Biochemist: The target is a DUF3221 domain-containing protein from Eubacteriales, possibly just one domain of it, and the binder is an 85-residue minibinder.

Target: MDYIIEHEPSITGIVEKVEENFIMIYINTEGYPNGASCKVSLDVENDDSYTDVSVGDEVVVYYNGEIAESAPLQINTVYGITLKTPANRDIE

Starting binder: PSKNKRLYERHGPIFERLWREVVEEVYGDPDALADSEDGRNSRRVFLYAIMSDLEEDYSEEEVLAIAEEKAARFVNFLKNRKAAQ

Predicted structure:
Amino acid sequence: MDYIIEHEPSITGIVEKVEENFIMIYINTEGYPNGASCKVSLDVENDDSYTDVSVGDEVVVYYNGEIAESAPLQINTVYGITLKTPANRDIE
Amino acid sequence: PSKNKRLYERHGPIFERLWREVVEEVYGDPDALADSEDGRNSRRVFLYAIMSDLEEDYSEEEVLAIAEEKAARFVNFLKNRKAAQ
Repeated sequence: MDYIIEHEPSITGIVEKVEENFIMIYINTEGYPNGASCKVSLDVENDDSYTDVSVGDEVVVYYNGEIAESAPLQINTVYGITLKTPANRDIE
Repeated sequence: PSKNKRLYERHGPIFERLWREVVEEVYGDPDALADSEDGRNSRRVFLYAIMSDLEEDYSEEEVLAIAEEKAARFVNFLKNRKAAQ
């Protein structure tokens, strides 16, 4: 994981939906000024490279730098997913 | 309590008002998303997207400016998602 964090591109988003083989994240970065949904594959080579996530979690996705420009966007080669800020369910 | 819990306790009425405005702008009814799981998840994403850019020492003016910007972005996001359905 340390090598991936130091050397691979990453993108930050808020988890929108969790499915068996992918998550949807809301991308909140300058490259997408109107916001975008991104489908992020969970078929990572190293399961130790990501944590369980819930809707509302802020995550960092480490990937090969390629985003398919479809609707929704797609990241198909994921090296790892880290939890940046967990959702606080007490605000419901 | 967490930072996000304290932010929500302090500023939650502003966030919730803006959420209702976002939904009304996109769907014509501020309660259009209240009864579906996807709608409740969209509200959570909206709230956490705002709070991810806030610090506890921001003024009320700074909080409002950030929340309004996020709301405008979320209107466009939801319009695009609705159009794709």

How does it sit?

Structural biologist: Three helices make contact. The first meets the target's C-terminal loop at Asn88, Asp90 and Ile91. The second lays Val45 on the target's strands and Tyr48 against that loop. The third brings Phe74 and Phe77 onto target Tyr26. All structures and binding outcomes here are computed estimates, and none has been measured.

Biochemist: The first round puts glutamine in place of Asn41 and glycine in place of Ala49, which touch target Val55 and Tyr26 respectively. Better binder or worse?

Structural biologist: Worse, by prediction. Gln41 still meets Val55, but Gly49 leaves Tyr26. Glycine may cost both packing and helix stability. The starting design remains the incumbent, the best so far.

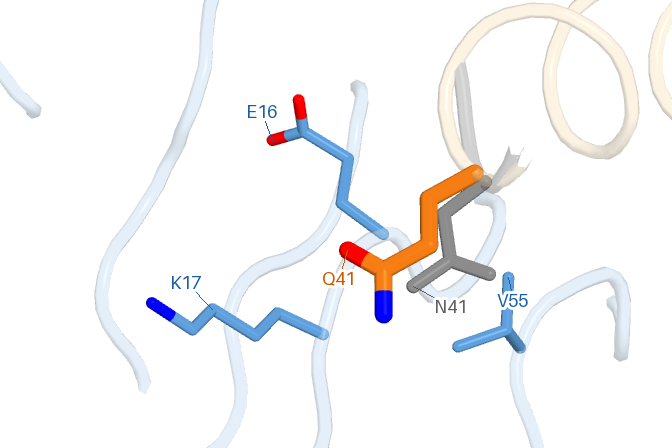
Glutamine in place of Asn41 near target Glu16, Lys17 and Val55, with the old side chain gray, the new orange and the target blue. Here and below, any dashes link polar atoms that lie close in one sampled model; only those that persist from model to model count as bonds in the text.

Biochemist: Next, phenylalanine in place of Tyr48, which lies against target Gly56, Ala87, Asn88 and Ile91, and arginine in place of Phe77, which covers target Glu16, Tyr26, Ala36 and Ser37. Keep, gain or lose binding?

Structural biologist: Likely to lose a great deal, and no reliable pose emerges. A charge may suit Phe77's largely uncharged patch poorly, though the two mutations can't be separated.

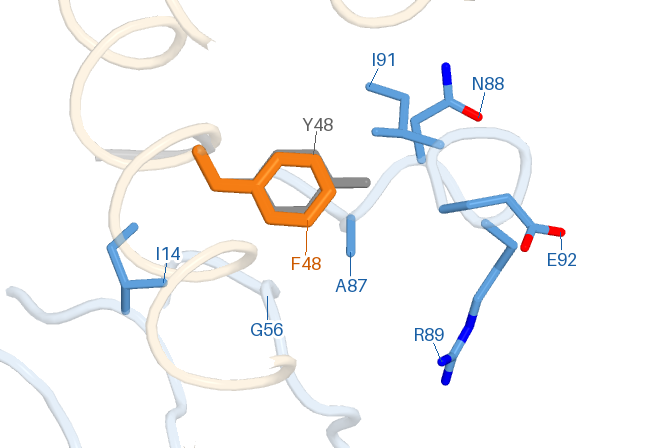
Phenylalanine in place of Tyr48, near target Gly56, Ala87, Asn88 and Ile91.

Biochemist: True or false: affinity rises with arginine in place of Lys5, which touches target Asp90, and leucine in place of Phe74, which touches target Tyr26.

Structural biologist: False; predicted affinity falls. The binder's placement is uncertain, so contacts can't explain why.

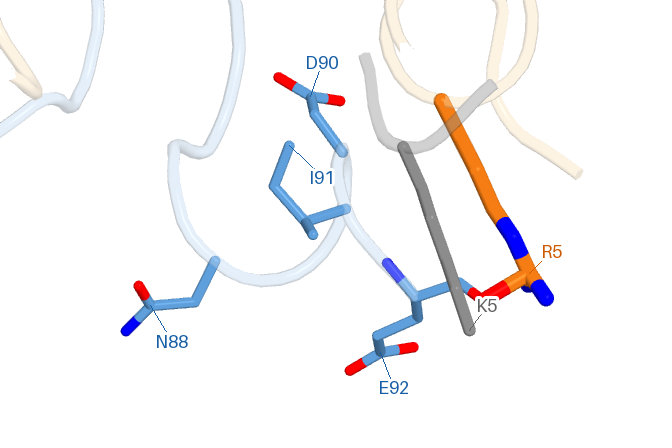
Arginine in place of Lys5, near target Asn88, Asp90 and Ile91.

Biochemist: Take leucine in place of Tyr48, beside the target's C-terminal loop, and lysine in place of Arg73, which rests on target Pro33. Help or harm?

Structural biologist: Harm, as modelled, with no trustworthy pose. Leucine may fill the space by the loop less well than a flat ring.

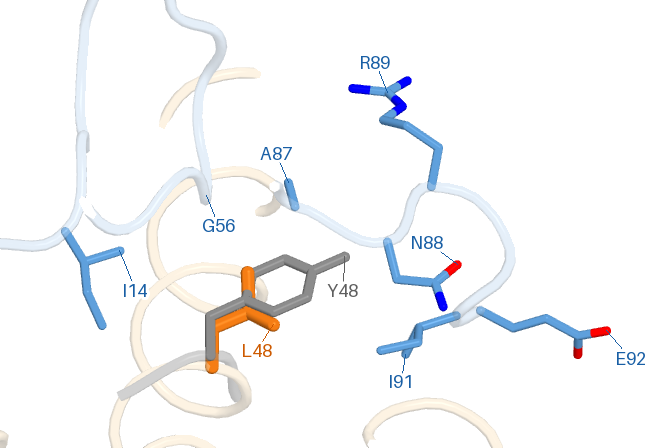
Leucine in place of Tyr48, near target Gly56, Ala87, Asn88 and Ile91.

Biochemist: Now threonine in place of Ser2, which hydrogen-bonds to target Asn88, and methionine in place of Ala49, on target Tyr26. Better or worse?

Structural biologist: A worse binder is predicted. Both contacts survive, so they leave the drop unexplained.

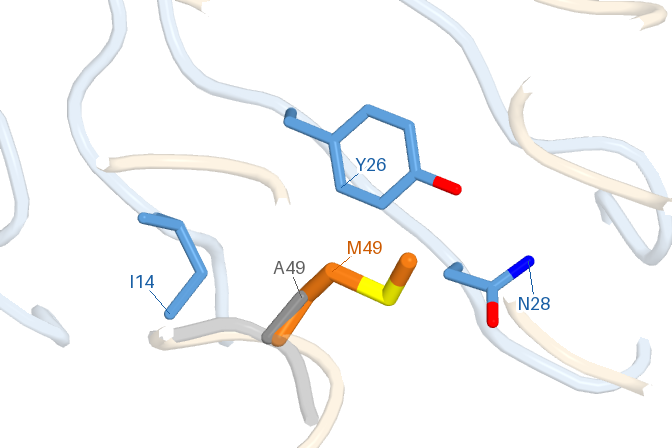
Methionine in place of Ala49, near target Ile14, Tyr26 and Asn28.

Biochemist: Binder Val45 sits on target Ile14, Glu16 and Tyr26, and binder Asn76 hydrogen-bonds to target Asn34. What is expected with alanine in place of Val45 and leucine in place of Asn76?

Structural biologist: A large loss of predicted binding, and no dependable pose. Alanine probably underfills valine's spot, and leucine's side chain can't hydrogen-bond; either could matter.

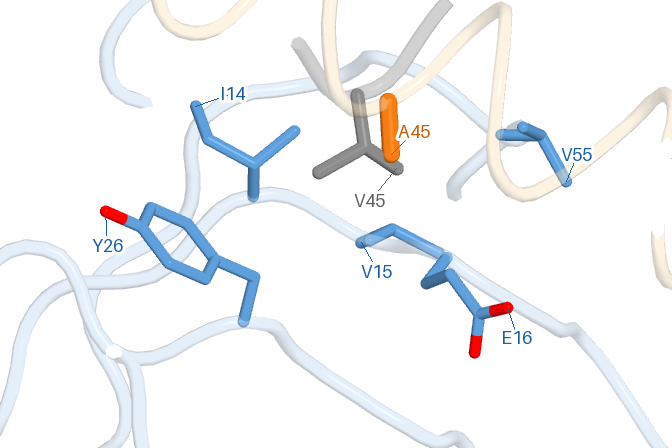
Alanine in place of Val45, near target Ile14, Glu16 and Tyr26.

Biochemist: True or false: glutamine in place of Phe74 and leucine in place of Phe77, both neighbours of target Tyr26, boost affinity.

Structural biologist: False; computed affinity drops sharply, and the binder finds no convincing position. Removing both rings plausibly strips too much cover from Tyr26.

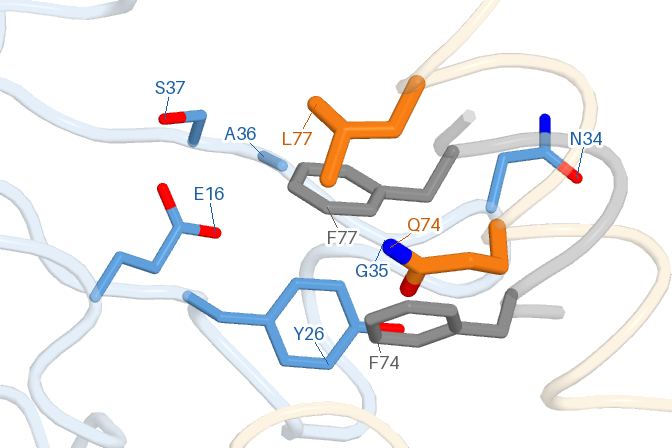
Glutamine in place of Phe74 and leucine in place of Phe77, near target Tyr26, Ala36 and Ser37.

Biochemist: On the first helix, Asn4 only grazes target Thr85, Asn88 and Ile91, while Tyr8 leans on Ile91. Do tyrosine in place of Asn4 and tryptophan in place of Tyr8 help or harm?

Structural biologist: They help, by prediction, and this becomes the incumbent. Tyr4 settles on Thr85, Trp8 keeps Ile91, and binder Met51 now meets Ile91 too. Larger rings probably bury more of this end of the target, though the credit is shared.

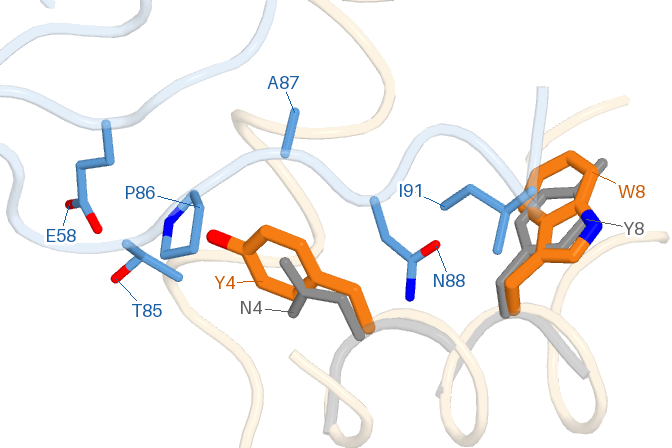
Tyrosine in place of Asn4 and tryptophan in place of Tyr8, near target Thr85, Asn88 and Ile91.

Biochemist: From there, arginine in place of Tyr48, now wedged among target Ile14, Gly56, Ala87 and Ile91, and glycine in place of Lys70, which touches target Asn28. Better or worse?

Structural biologist: Much worse, as modelled. Arg48 hydrogen-bonds to the backbone of target Gly56 and Pro86 but loses Ile91, and Gly70 leaves Asn28. Those bonds may not repay putting a charge in a greasy site, and glycine may loosen the third helix.

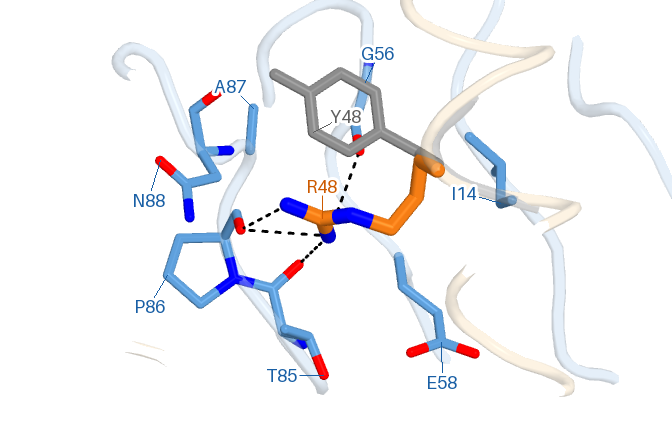
Arginine in place of Tyr48, near target Ile14, Gly56, Pro86 and Ala87.

Biochemist: With phenylalanine in place of Tyr4, on target Thr85, and arginine in place of Lys70, on target Asn28, is binding kept, gained or lost?

Structural biologist: Likely kept, so the incumbent stays. Phe4 meets Thr85 and the neighbouring Pro86, while Arg70 just brushes Asn28. Position 4 seems not to need its hydroxyl.

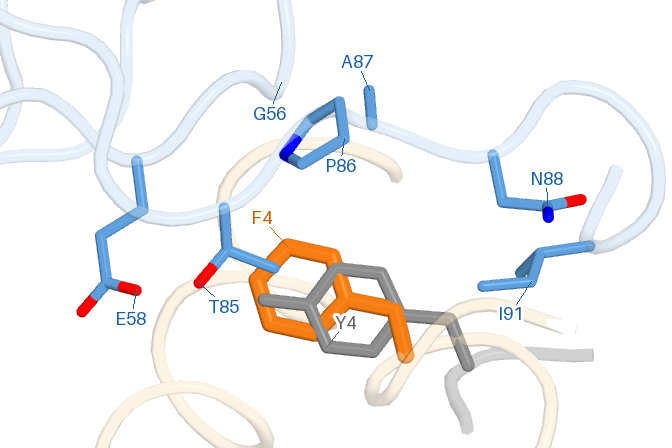
Phenylalanine in place of Tyr4, near target Thr85, Pro86 and Ala87.

Biochemist: Binder Arg44 touches target Val55 and salt-bridges to Glu92, close to the target's like-charged Arg89. True or false: glutamine in place of Arg44, with leucine in place of Phe74 on target Tyr26, raises affinity.

Structural biologist: False; predicted affinity stays level, and the incumbent stands. Gln44 hydrogen-bonds to Glu92, and Leu74 still meets Tyr26. New salt bridges, from binder Arg43 to Glu92 and binder Asp38 to target Lys17, may compensate for the lost one. Leucine at 74 looks tolerable here.

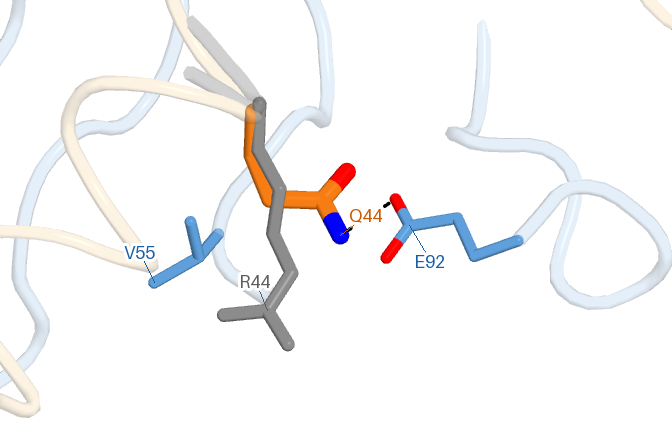
Glutamine in place of Arg44, near target Val55 and Glu92.

Biochemist: What about methionine in place of Pro1, which has no lasting contact, and glutamine in place of Met51, which touches target Ile91? Help or harm?

Structural biologist: Severe harm is predicted. Met1 stays unengaged, and Gln51 hardly reaches Ile91. A polar group may suit that nonpolar corner badly, but the contacts don't account for so large a drop.

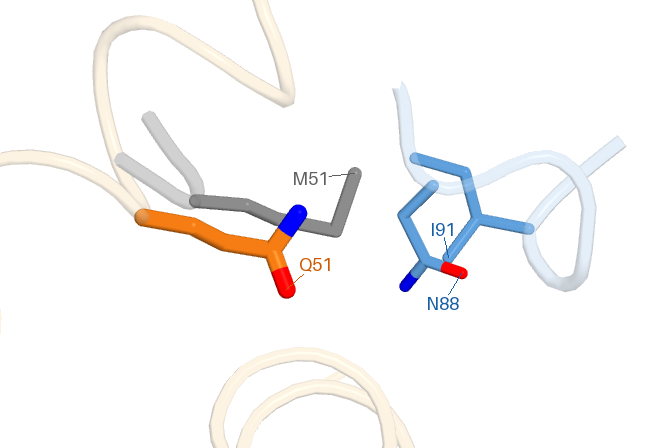
Glutamine in place of Met51, near target Asn88 and Ile91.

Biochemist: Then serine in place of Pro1 and arginine in place of Glu68, neither of which steadily touches the target. Better or worse?

Structural biologist: Better, by prediction, and both carry forward. Ser1 lies against target Pro86, and its backbone hydrogen-bonds to Pro86 and Asn88. Arg68 makes no regular contact, though its charge could suit this acidic target. Serine's new bonds are the visible explanation, but neither mutation is isolated.

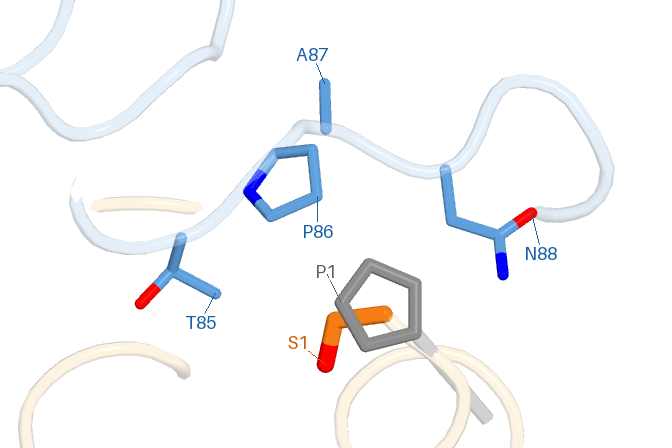
Serine in place of Pro1, near target Pro86 and Asn88.

Biochemist: Consider leucine in place of Asn41, on target Val55, and lysine in place of Phe77, on target Tyr26, Ala36 and Ser37. Keep, gain or lose?

Structural biologist: Likely to lose heavily, with no credible pose. Arginine, leucine and lysine at 77 all accompany large predicted losses, which suggests the ring matters.

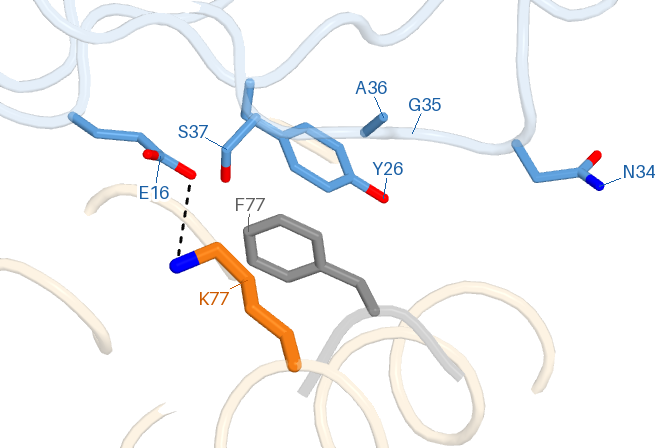
Lysine in place of Phe77, near target Tyr26, Ala36 and Ser37.

Biochemist: True or false: affinity rises with phenylalanine in place of Tyr48, which hydrogen-bonds to the backbone of target Asn88, and asparagine in place of Ala49, on target Tyr26.

Structural biologist: True, predicted affinity goes up, giving a new incumbent. Phe48 gives up that bond but nestles against target Gly56, Ala87, Asn88 and Ile91, and Asn49 keeps Tyr26. Binder Arg44 trades its salt bridge for target backbone bonds, while Arg43 bonds to Glu92's backbone. The ring apparently suffices at 48, which points to Arg77 as the second round's problem, although the background differs.

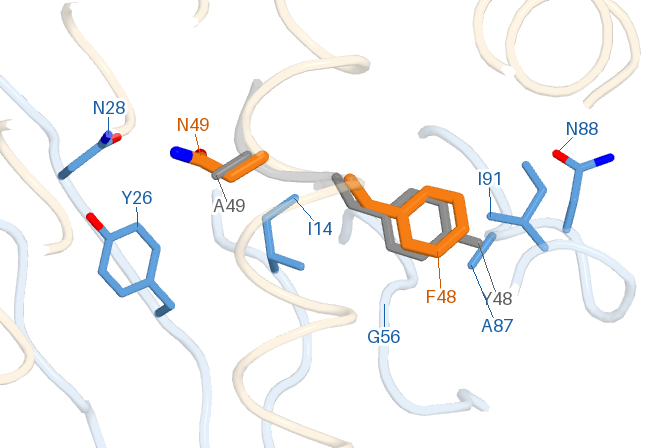
Phenylalanine in place of Tyr48 and asparagine in place of Ala49, near target Tyr26, Gly56, Ala87 and Ile91.

Biochemist: Do serine in place of Val45, on target Ile14, Glu16 and Tyr26, and phenylalanine in place of Asn49, also on Tyr26, help or harm?

Structural biologist: They harm predicted binding greatly, and the pose becomes uncertain. Serine probably fills valine's spot poorly, as alanine may, and phenylalanine could crowd Tyr26.

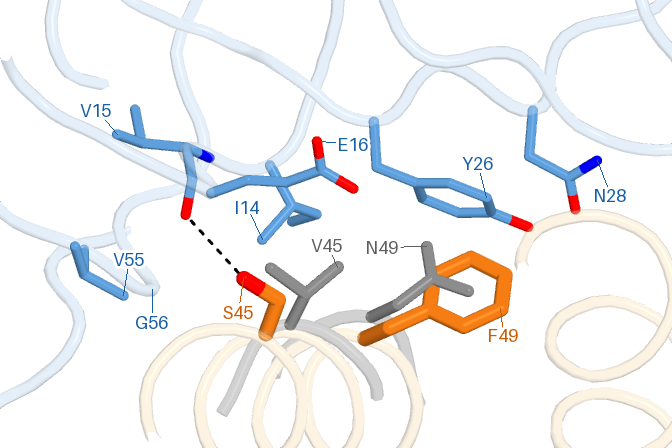
Serine in place of Val45 and phenylalanine in place of Asn49, near target Ile14, Glu16 and Tyr26.

Biochemist: Take lysine in place of Tyr4, which spans target Thr85, Pro86 and Ala87, and tyrosine in place of Phe48, against the same loop. Better or worse?

Structural biologist: Worse, as computed. Lys4 holds only Thr85. Tyr48 regains its bond to Asn88, while binder Arg43 and Arg44 lose backbone bonds to the target. The lost ring at 4 and that rearrangement could both contribute.

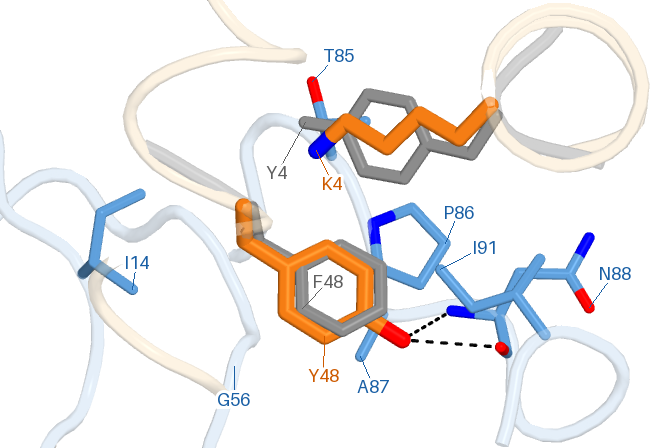
Lysine in place of Tyr4 and tyrosine in place of Phe48, near target Thr85, Pro86, Ala87 and Asn88.

Biochemist: Which design comes out best?

Structural biologist: The incumbent carrying Ser1, Tyr4, Trp8, Phe48, Asn49 and Arg68. It is predicted to bind far better than the start, with a confidently modelled interface.

Final binder: SSKYKRLWERHGPIFERLWREVVEEVYGDPDALADSEDGRNSRRVFLFNIMSDLEEDYSEEEVLAIAREKAARFVNFLKNRKAAQ

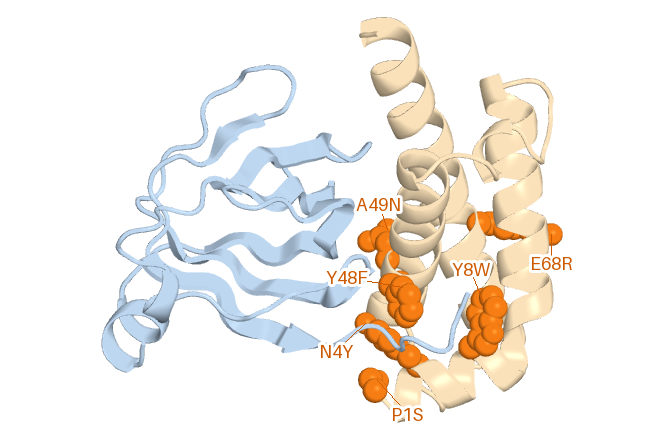
The whole final complex, target pale blue and binder pale orange, with side chains that differ from the start as orange spheres.

Biochemist: So what does this target want?

Structural biologist: The predictions favor a hydrophobic centre: Val45 on target Ile14 and Tyr26, Phe77 over target Tyr26, Ala36 and Ser37, and an aromatic ring at 48, phenylalanine in the best design, against the C-terminal loop. They also favor covering that end with a ring at 4, tryptophan at 8 and serine at 1. Position 49 seems to suit a modest side chain such as alanine or asparagine, and 74 a nonpolar one. At the rim, binder Asp38, Asn76 and Arg81 pair with target Lys17, Asn34 and Glu16.

They disfavor shrinking Val45, replacing Phe77, leucine or arginine at 48, bulk at 49, glutamine at 51 and glycine in the contact helices. Every mutation comes paired with another, so each preference remains an inference.